Redesign of an antibody Fv against a bacterial phage tail assembly protein

Target, a phage tail assembly protein from bacteria (possibly a single domain of it): MKHELNKPLTFEGKEYKDINVPLESLTGDDIVVAEREFVATGNAAGVAETSKAFQAYVAARAAKVPVELILSLGAKDFTAITLQVQNFLLMQD

Starting Fv: VH: EVQLQQSGAELARPGASVKLSCKASGYTLAVFSMQWVKQRPGQGLEWIGAIRLVFGNIRYIQNFKGKATLTADKSSSTAYMQLSSLASEDSAVYYCARLETYYSGFGMSYWGQGTSVTVSS VL: DIVMTQSPASLSMAIGEKVTIRCITSTDDGAPINWYQQKPGEPPKLLISEKNTLQPGVPSRFSSSGYGTDFVFTIENMLSEDVADYYCLQFYGPPYTFGGGTKLEIK

Here is the predicted structure of the unmutated complex.
């Protein structure tokens, strides 16, 4: 999905007015790698799918940006993006 | 433009404490993990611990639990490490470094200049 | 804690020769391995992140490879500017651990 930012972000010299987060393009390998990065940076692997921190790692991998960019978003933008990730991870057909 | 500027050299007596600072500029301190690394003269690098404010994560390697205390102040954009009960083996250069996460990997690309601590009787 | 065994501890090489440094990790978990260079009086500098990702400005004569627990750092055609200490680092999860280091000198 493409998300227009409520609050534009300047991250390390580059301005972002939107972020493309194509969750449908993720594979199982992408989720495993996101979990490894989440754990490798000091987080507990427990209830990862409902963790906003883990959802930020998944979003970052889909968007091909550093997780710190996702964590730097304004609260409305961060919540909107991580909610899309949560629905993606927890949705049943 | 990302910079980590560390506090000046410390000379201390055995049993004392020192508090080292690492001022971050050009980025938001709270979202990145800050690492601390020790290097004794002529010796290798030794990882001490890390702090990441956004997640409330503080981690230490076993040998530094009780020796080092990591804190950070978001408003001054400064990370701190306090070393307690100083002994001669604590004489070293101490670095802070920012851990960066790339979508395909991560590493410590930005380092402070180091703070020399000398413990002498 | 994960142990990183780095060898050799010191190495003297002539200009133009191939440099090989090895790190062996105590666990086969696919952890990212980084390689750092440190010149006298300077902080460490990240050269190679995970697998073989050269950092900006790092010459192509530097490379790394590895399988399982065995990782190799290589400099093709050593130059005088490559005189430094070299360290591997693993990132399985905190605590992180450095290898013991390799002092590289000109013969």
């Amino acid at each position: 999905m493409k998300h227009e930012l409520n609050k534009p972000l300047t991250f390390e010299g580059k301005e972002y007015k939107d972020i493309n987060v194509p969750l449908e393009s993720l594979t199982g390998d992408d989720i495993v790698v996101a979990e490894r990065e989440f754990v490798a940076t000091g987080n507990a692997a427990g209830v990862a799918e409902t963790s906003k921190a883990f959802q930020a790692y998944v979003a970052a991998r889909a968007a091909k940006v550093p997780v710190e960019l996702i964590l730097s978003l304004g609260a409305k933008d961060f919540t909107a993006i991580t909610l899309q990730v949560q629905n993606f991870l927890l949705m049943q057909d | 433009e990302v910079q980590l500027q560390q506090s000046g050299a410390e000379l201390a007596r055995p049993g004392a404490s020192v508090k080292l600072s690492c001022k971050a500029s050009g980025y938001t301190l709270a979202v990145f993990s800050m690492q601390w690394v020790k290097q004794r003269p002529g010796q290798g690098l030794e990882w001490i611990g890390a702090i990441r404010l956004v997640f409330g994560n503080i981690r230490y390697i076993q040998n530094f639990k009780g020796k080092a205390t990591l804190t950070a102040d978001k408003s001054s954009s400064t990370a701190y490490m306090q070393l307690s009960s100083l002994a001669s083996e604590d004489s070293a250069v101490y670095y802070c470094a920012r851990l960066e996460t790339y979508y395909s990997g991560f590493g410590m690309s930005y380092w402070g200049q180091g703070t020399s601590v000398t413990v002498s009787s | 804690d994960i142990v990183m065994t780095q060898s050799p501890a010191s190495l003297s090489m002539a200009i133009g020769e191939k440099v090989t440094i090895r790190c062996i990790t105590s666990t086969d978990d696919g952890a990212p391995i980084n390689w750092y260079q440190q010149k006298p009086g300077e902080p460490p500098k990240l050269l190679i992140s995970e697998k073989n990702t050269l950092q900006p400005g790092v010459p192509s004569r530097f490379s790394s490879s590895g399988y399982g627990t065995d990782f190799v750092f290589t400099i093709e055609n050593m130059l005088s500017e490559d005189v430094a200490d070299y360290y591997c680092l693993q990132f399985y999860g905190p605590p992180y651990t450095f290898g013991g280091g390799t002092k590289l000198e000109i013969k």

Residues are numbered sequentially along each chain, not by an antibody scheme. All structures and binding effects below were computed, and none was tested by experiment.

The site was mostly helical. At the start, heavy-chain F55 lay against target N43, A53, Y57 and L71, while heavy-chain R52 hydrogen-bonded to target Y57 and formed a salt bridge with target E68. Heavy-chain V31, F32 and T101 also met target E68. Further salt bridges joined heavy-chain R98 to target E12 and light-chain E50 to target R36, and both chains touched the target's A40–G42 stretch. Each round was built on the best design so far, called the reference, and compared with it.

Round 1. The changes were heavy-chain F106→L and light-chain P94→S. F106 had rested on target A40, and P94 on target T41 and G42. Applied to this binder, the pair was predicted to benefit binding, and it became the reference. L106 settled against target T41, S94 made no lasting contact, and heavy-chain Y102 reached target P66, though heavy-chain N57 and R59 lost hydrogen bonds to target N43 and G42. Leucine may suit this patch of small residues better than a rigid ring, but the two changes were not separated.

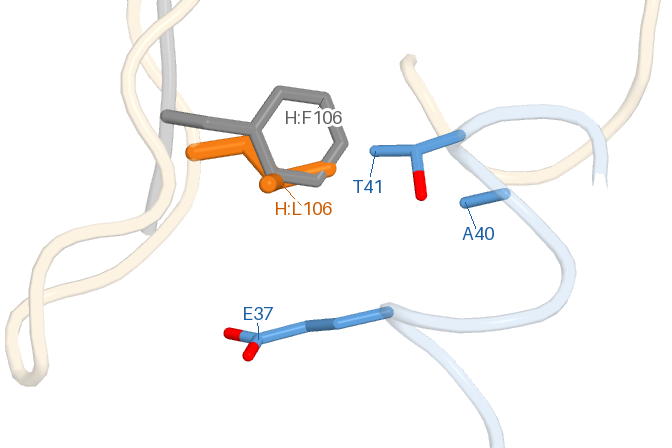
Heavy-chain F106→L near target E37, A40 and T41, with the old side chain gray, the new one orange and target residues blue. Dashes in these pictures mark polar contacts in a single prediction; some don't hold up in repeat predictions, and the text doesn't count them.

Round 2. Heavy-chain L53→A/T101→H altered one residue with no stable target contact and another, T101, that touched target V67 and hydrogen-bonded to target E68. The variant underperformed the reference in the prediction and was dropped. H101 reached target E37, T41, Y57, V67 and E68, but heavy-chain F55 came away from target N43 and Y57, and heavy-chain Y103 from target R61. Shortening L53 may have loosened the loop carrying F55.

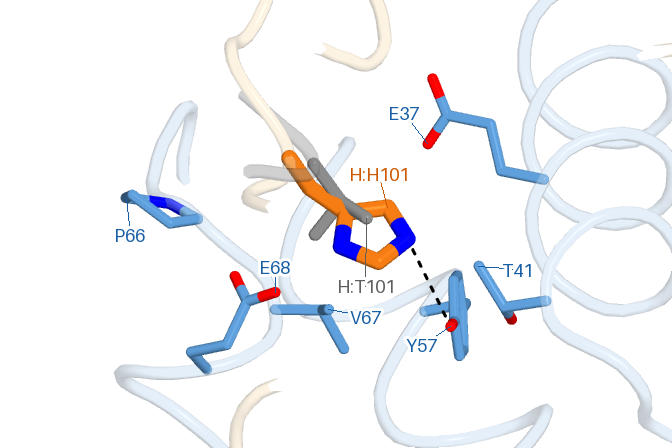
Heavy-chain T101→H among target E37, T41, Y57, V67 and E68.

Round 3. Heavy-chain T101→H, at the same spot by target V67 and E68, was paired with light-chain Y96→F. Y96 had hydrogen-bonded to the backbone of target A40. The pair left the Fv a weaker predicted binder and was not kept. H101 hydrogen-bonded to target Y57 and E68. F96, lacking the hydroxyl, simply leaned on target A40, whose backbone bonded to heavy-chain R59 instead. Light-chain K51 came near target R61, a possible repulsion, but the contacts gave no clear cause.

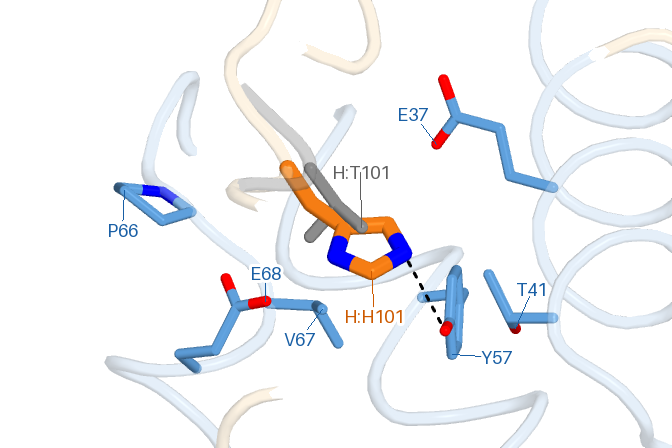
Heavy-chain T101→H beside target E37, Y57, V67 and E68.

Round 4. Heavy-chain R52→L/T101→H replaced the arginine bonded to target Y57 and E68, along with the threonine beside target V67 and E68. In the model this seemed to diminish affinity, so the reference stood. L52 only grazed target T41, while H101 again lay among target E37, Y57, V67 and E68. Leucine can neither pair with a carboxylate nor donate a side-chain hydrogen bond, which probably contributed.

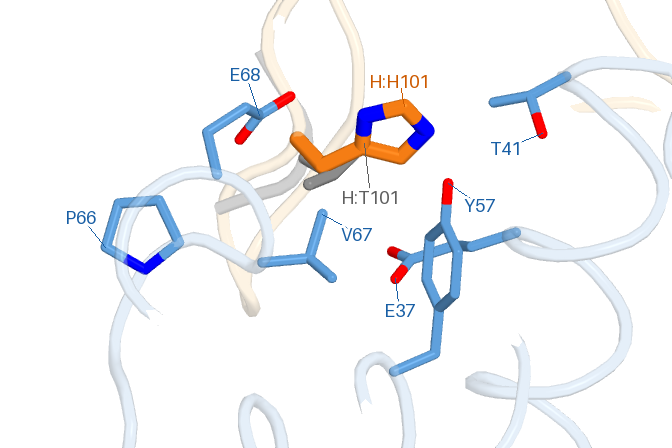
Heavy-chain T101→H with target E37, Y57, P66, V67 and E68.

Round 5. The changes were heavy-chain F32→G/R52→H/Y102→L/Y103→H. F32 had touched target F11 and E68, R52 target Y57 and E68, Y102 target P66, and Y103 target R61 and K64. The set was predicted to be highly detrimental to binding and was discarded. No reliable complex emerged, so new contacts could not be read. Losing aromatic surface and a salt bridge together was plausibly too much.

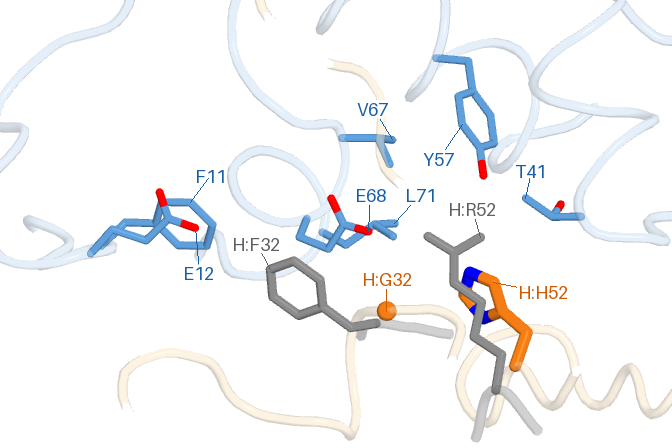
Heavy-chain R52→H and F32→G near target F11, Y57 and E68.

Round 6. Heavy-chain R52→Y/Y102→M again replaced the partner of target Y57 and E68, plus the ring on target P66. This variant fell far short of the reference in predicted binding and was dropped. Y52 turned to target T41 and the backbone of A40, M102 brushed target E37, and heavy-chain F55 lost target L71. A new salt bridge from light-chain K51 to target D29 apparently did not make up for the lost one to target E68.

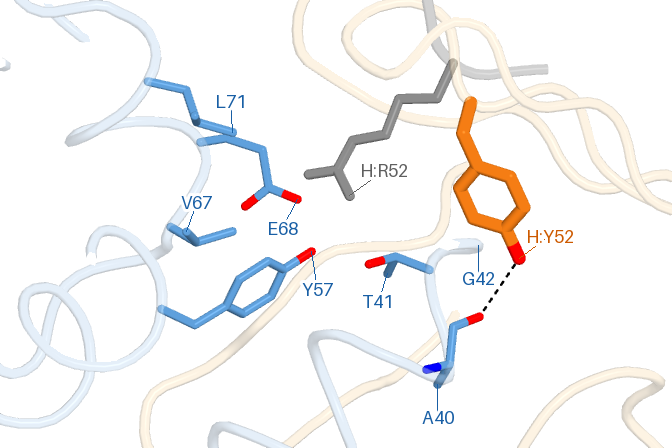
Heavy-chain R52→Y with target A40, T41, Y57 and E68.

Round 7. Heavy-chain G26→R/G105→L put side chains on two glycines. G26 had no regular target contact, and G105 just reached target E37. The changes left a much weaker predicted binder, and neither was kept. Neither new residue held a contact, and light-chain K51 approached the like-charged target R36. The contacts explained little, though glycine permits backbone shapes that these loops may have needed.

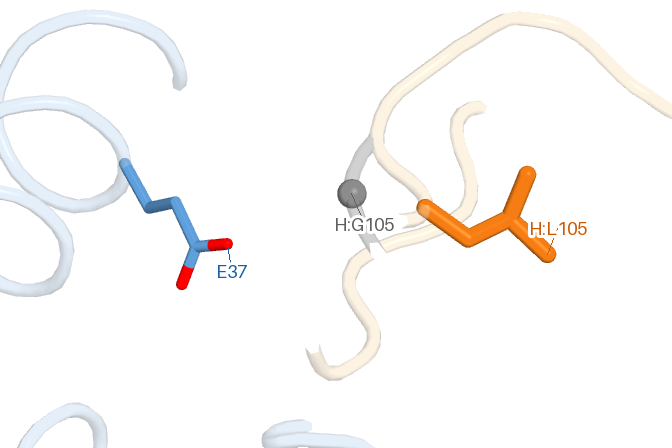
Heavy-chain G105→L near target E37.

Round 8. Heavy-chain E100→D and light-chain F91→T shortened residues that only skimmed target E68 and A40, respectively. Together they seemed to enhance computed affinity, giving a new reference. Both contacts stayed marginal, but heavy-chain R59 gained a hydrogen bond to the backbone of target A40 and rested on target T41. Any benefit was probably indirect, perhaps through loop positioning.

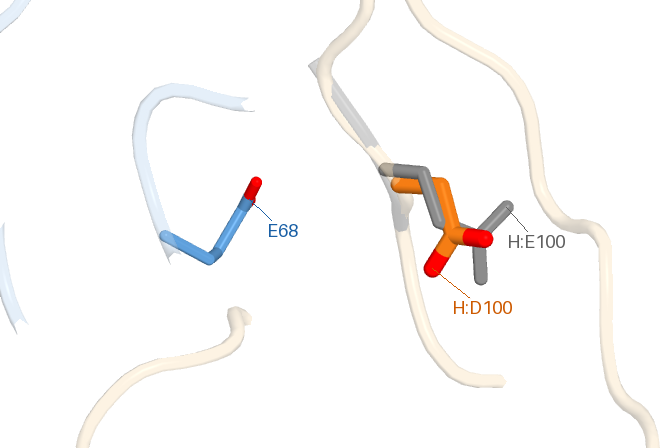
Heavy-chain E100→D near target E68.

Round 9. Heavy-chain L106→P/S109→Q came with light-chain D29→F/K51→E. Only L106 had a consistent contact, with target T41. Applied to the reference, the set was predicted to harm binding severely, and it was set aside. None of the new residues engaged the target, and hydrogen bonds from heavy-chain R52 to target Y57 and heavy-chain Y103 to target R61 disappeared. Proline restricts the backbone and may have distorted CDR-H3.

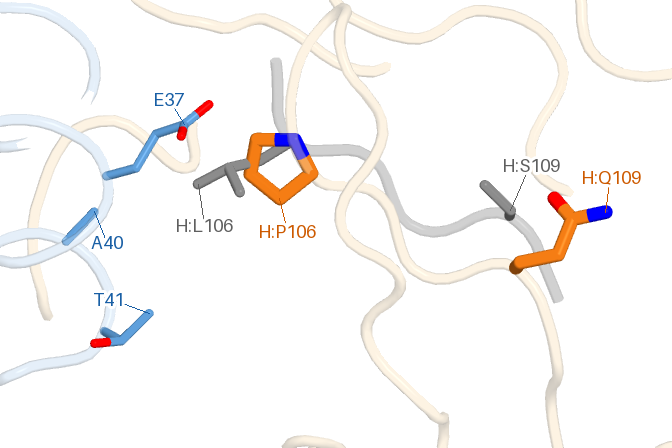
Heavy-chain L106→P and S109→Q with target E37, A40 and T41.

Round 10. The changes were heavy-chain Y27→S/F55→M. Y27 had grazed target E12, and F55 had lain against target N43, A53, Y57 and L71. The modelled variant badly underperformed the reference and was dropped. S27 still grazed target E12, but M55 kept only target A53 and L71, and heavy-chain Y103 slipped from target R61 and K64 to P66. Flexible methionine probably covered this patch less well than a flat ring.

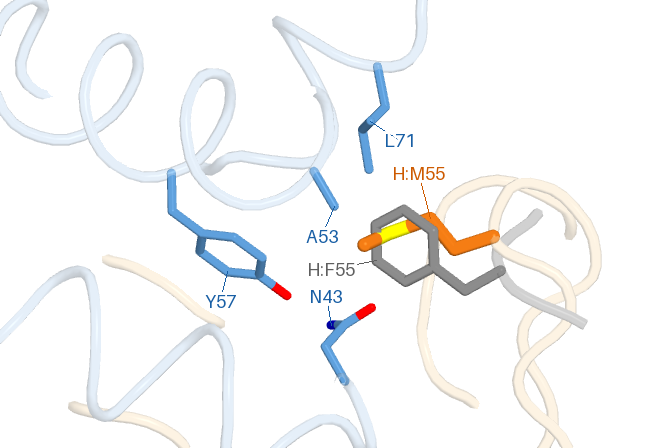
Heavy-chain F55→M against target N43, A53, Y57 and L71.

Round 11. Heavy-chain F55→P/R98→V removed that same ring and the arginine paired with target E12. This left a far weaker predicted binder, which was not carried forward. The complex could not be placed with confidence. Proline lacks phenylalanine's reach and valine has no charge, so either could have contributed.

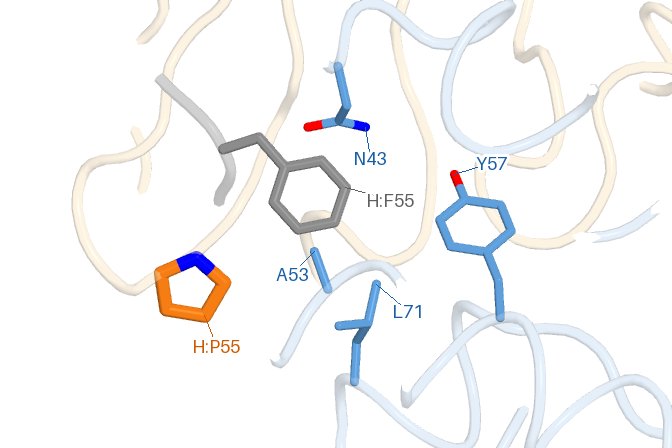
Heavy-chain F55→P, laid onto the earlier design's pose, with target N43, A53, Y57 and L71.

Round 12. Heavy-chain R52→Q/D100→G/Y102→D came with light-chain P32→I. R52 had bonded to target Y57 and E68, D100 and Y102 had brushed target E68 and E37, and P32 had rested on target R36. The set seemed to cut predicted affinity sharply and was discarded. There was no dependable pose. Glutamine cannot form the salt bridge, and an aspartate near target E37 might be repelled.

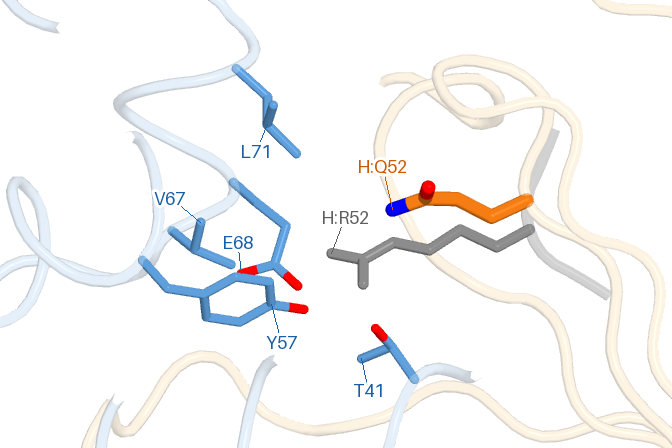
Heavy-chain R52→Q near target T41, Y57 and E68.

Round 13. The changes were heavy-chain V31→G/R52→L/R98→K/Y102→K. V31 had touched target E68 and L71, R52 target Y57 and E68, R98 target E12, and Y102, lightly, target E37. They were predicted to be very damaging to binding, and the reference stood. The binding geometry was again uncertain. Stripping both V31 and R52 from around target E68 was a plausible cause, though not an isolated one.

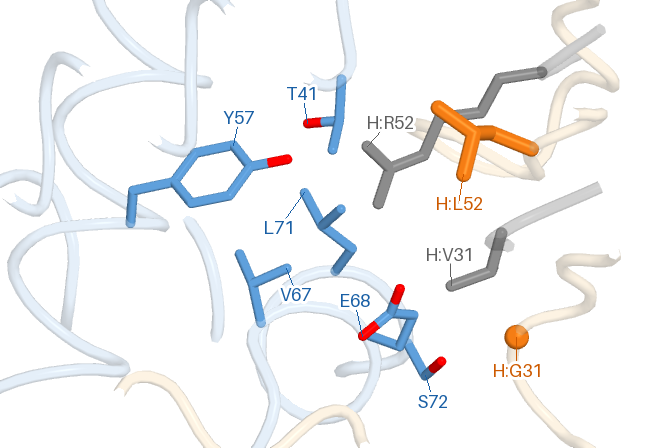
Heavy-chain R52→L and V31→G near target Y57, E68 and L71.

Round 14. Heavy-chain T28→N/Y102→S came with light-chain A31→V/Y96→F. T28 and A31 had no settled contacts, Y102 skimmed target E37, and Y96 touched target A40 and hydrogen-bonded to its backbone. The variant was predicted to outbind the reference and replaced it. N28 and V31 stayed off the target, S102 and F96 made only glancing contacts, and light-chain T91 gained a backbone hydrogen bond to target R36. Light-chain K51 neared target R61 here too, so that proximity was tolerable. The Y96 hydroxyl was evidently dispensable, but the source of the gain was unclear.

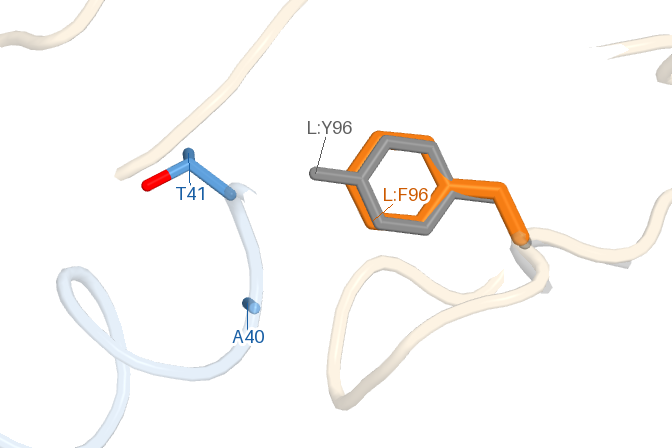
Light-chain Y96→F beside target A40 and T41.

Round 15. Heavy-chain T101→H was combined with light-chain G93→T. T101 still touched target V67 and hydrogen-bonded to target E68, while G93 grazed target A40. The pair left the Fv a stronger predicted binder and became the reference. H101 hydrogen-bonded to target E37 and the backbone of V67, bonded to target E68 through its own backbone, and lay against target Y57 and P66. T93 remained marginal, and heavy-chain N57 came onto target G42. Histidine offers both a flat face and polar nitrogens, suiting this mixed surface. Given rounds 2–4, its value probably depended on the accompanying residues, and T93 may have shared the credit.

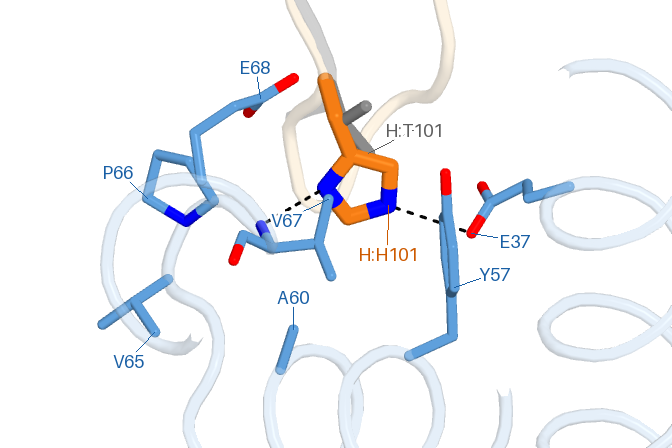
Heavy-chain T101→H among target E37, Y57, P66, V67 and E68.

Round 16. Heavy-chain V31→S/F55→Y added hydroxyls where V31 had met target E68 and L71, and F55 target N43, A53, Y57 and L71. The pair seemed to diminish modelled affinity greatly and was dropped. S31 hydrogen-bonded to target S72 and Y55 to the backbone of target A53. However, Y55 lost target N43 and Y57, and heavy-chain H101 and Y103 lost hydrogen bonds to target V67, E68 and R61. The new polar bonds apparently did not repay the disturbed packing.

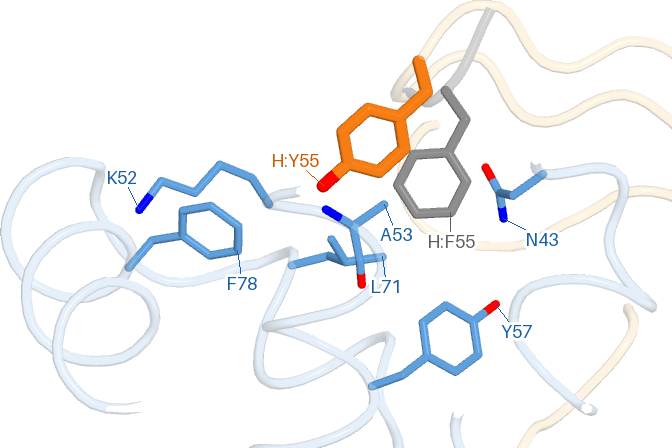
Heavy-chain F55→Y with target N43, A53, Y57 and L71.

The best design came from round 15. It had a confidently modelled interface and was predicted to bind far better than the starting Fv, carrying heavy-chain T28→N/E100→D/T101→H/Y102→S/F106→L and light-chain A31→V/F91→T/G93→T/P94→S/Y96→F.

Final Fv: VH: EVQLQQSGAELARPGASVKLSCKASGYNLAVFSMQWVKQRPGQGLEWIGAIRLVFGNIRYIQNFKGKATLTADKSSSTAYMQLSSLASEDSAVYYCARLDHSYSGLGMSYWGQGTSVTVSS VL: DIVMTQSPASLSMAIGEKVTIRCITSTDDGVPINWYQQKPGEPPKLLISEKNTLQPGVPSRFSSSGYGTDFVFTIENMLSEDVADYYCLQTYTSPFTFGGGTKLEIK

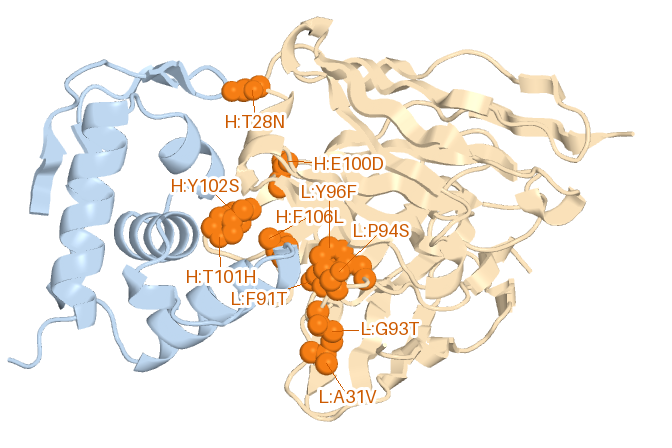
The whole final complex, with the target pale blue, the binder pale orange and side chains that differ from the start as orange spheres.

The predictions favored keeping the heavy-chain core: R52 on target E68 and Y57, F55 across target A53, Y57 and L71, nonpolar V31 and F32 by target L71 and F11, and R98 on target E12. Every variant that altered one of these fared worse, although none was changed alone. In CDR-H3, the favored design had H101 between target E37 and V67, Y103 along target R61 and K64, and aliphatic L106 on target T41. Light-chain P32, Y92 and acidic E50 met target R36, and light-chain F96 covered target A40 without needing a hydroxyl.

Gains came mostly from changes in CDR-H3 and CDR-L3 around that core. The predictions argued against removing the arginine charges or trading nonpolar packing near target L71 for hydrogen bonds, and more tentatively against proline at heavy-chain 106 or bulk at the heavy-chain glycines 26 and 105. Extra contacts alone did not ensure better predicted binding, and a change that failed in one combination could succeed in another.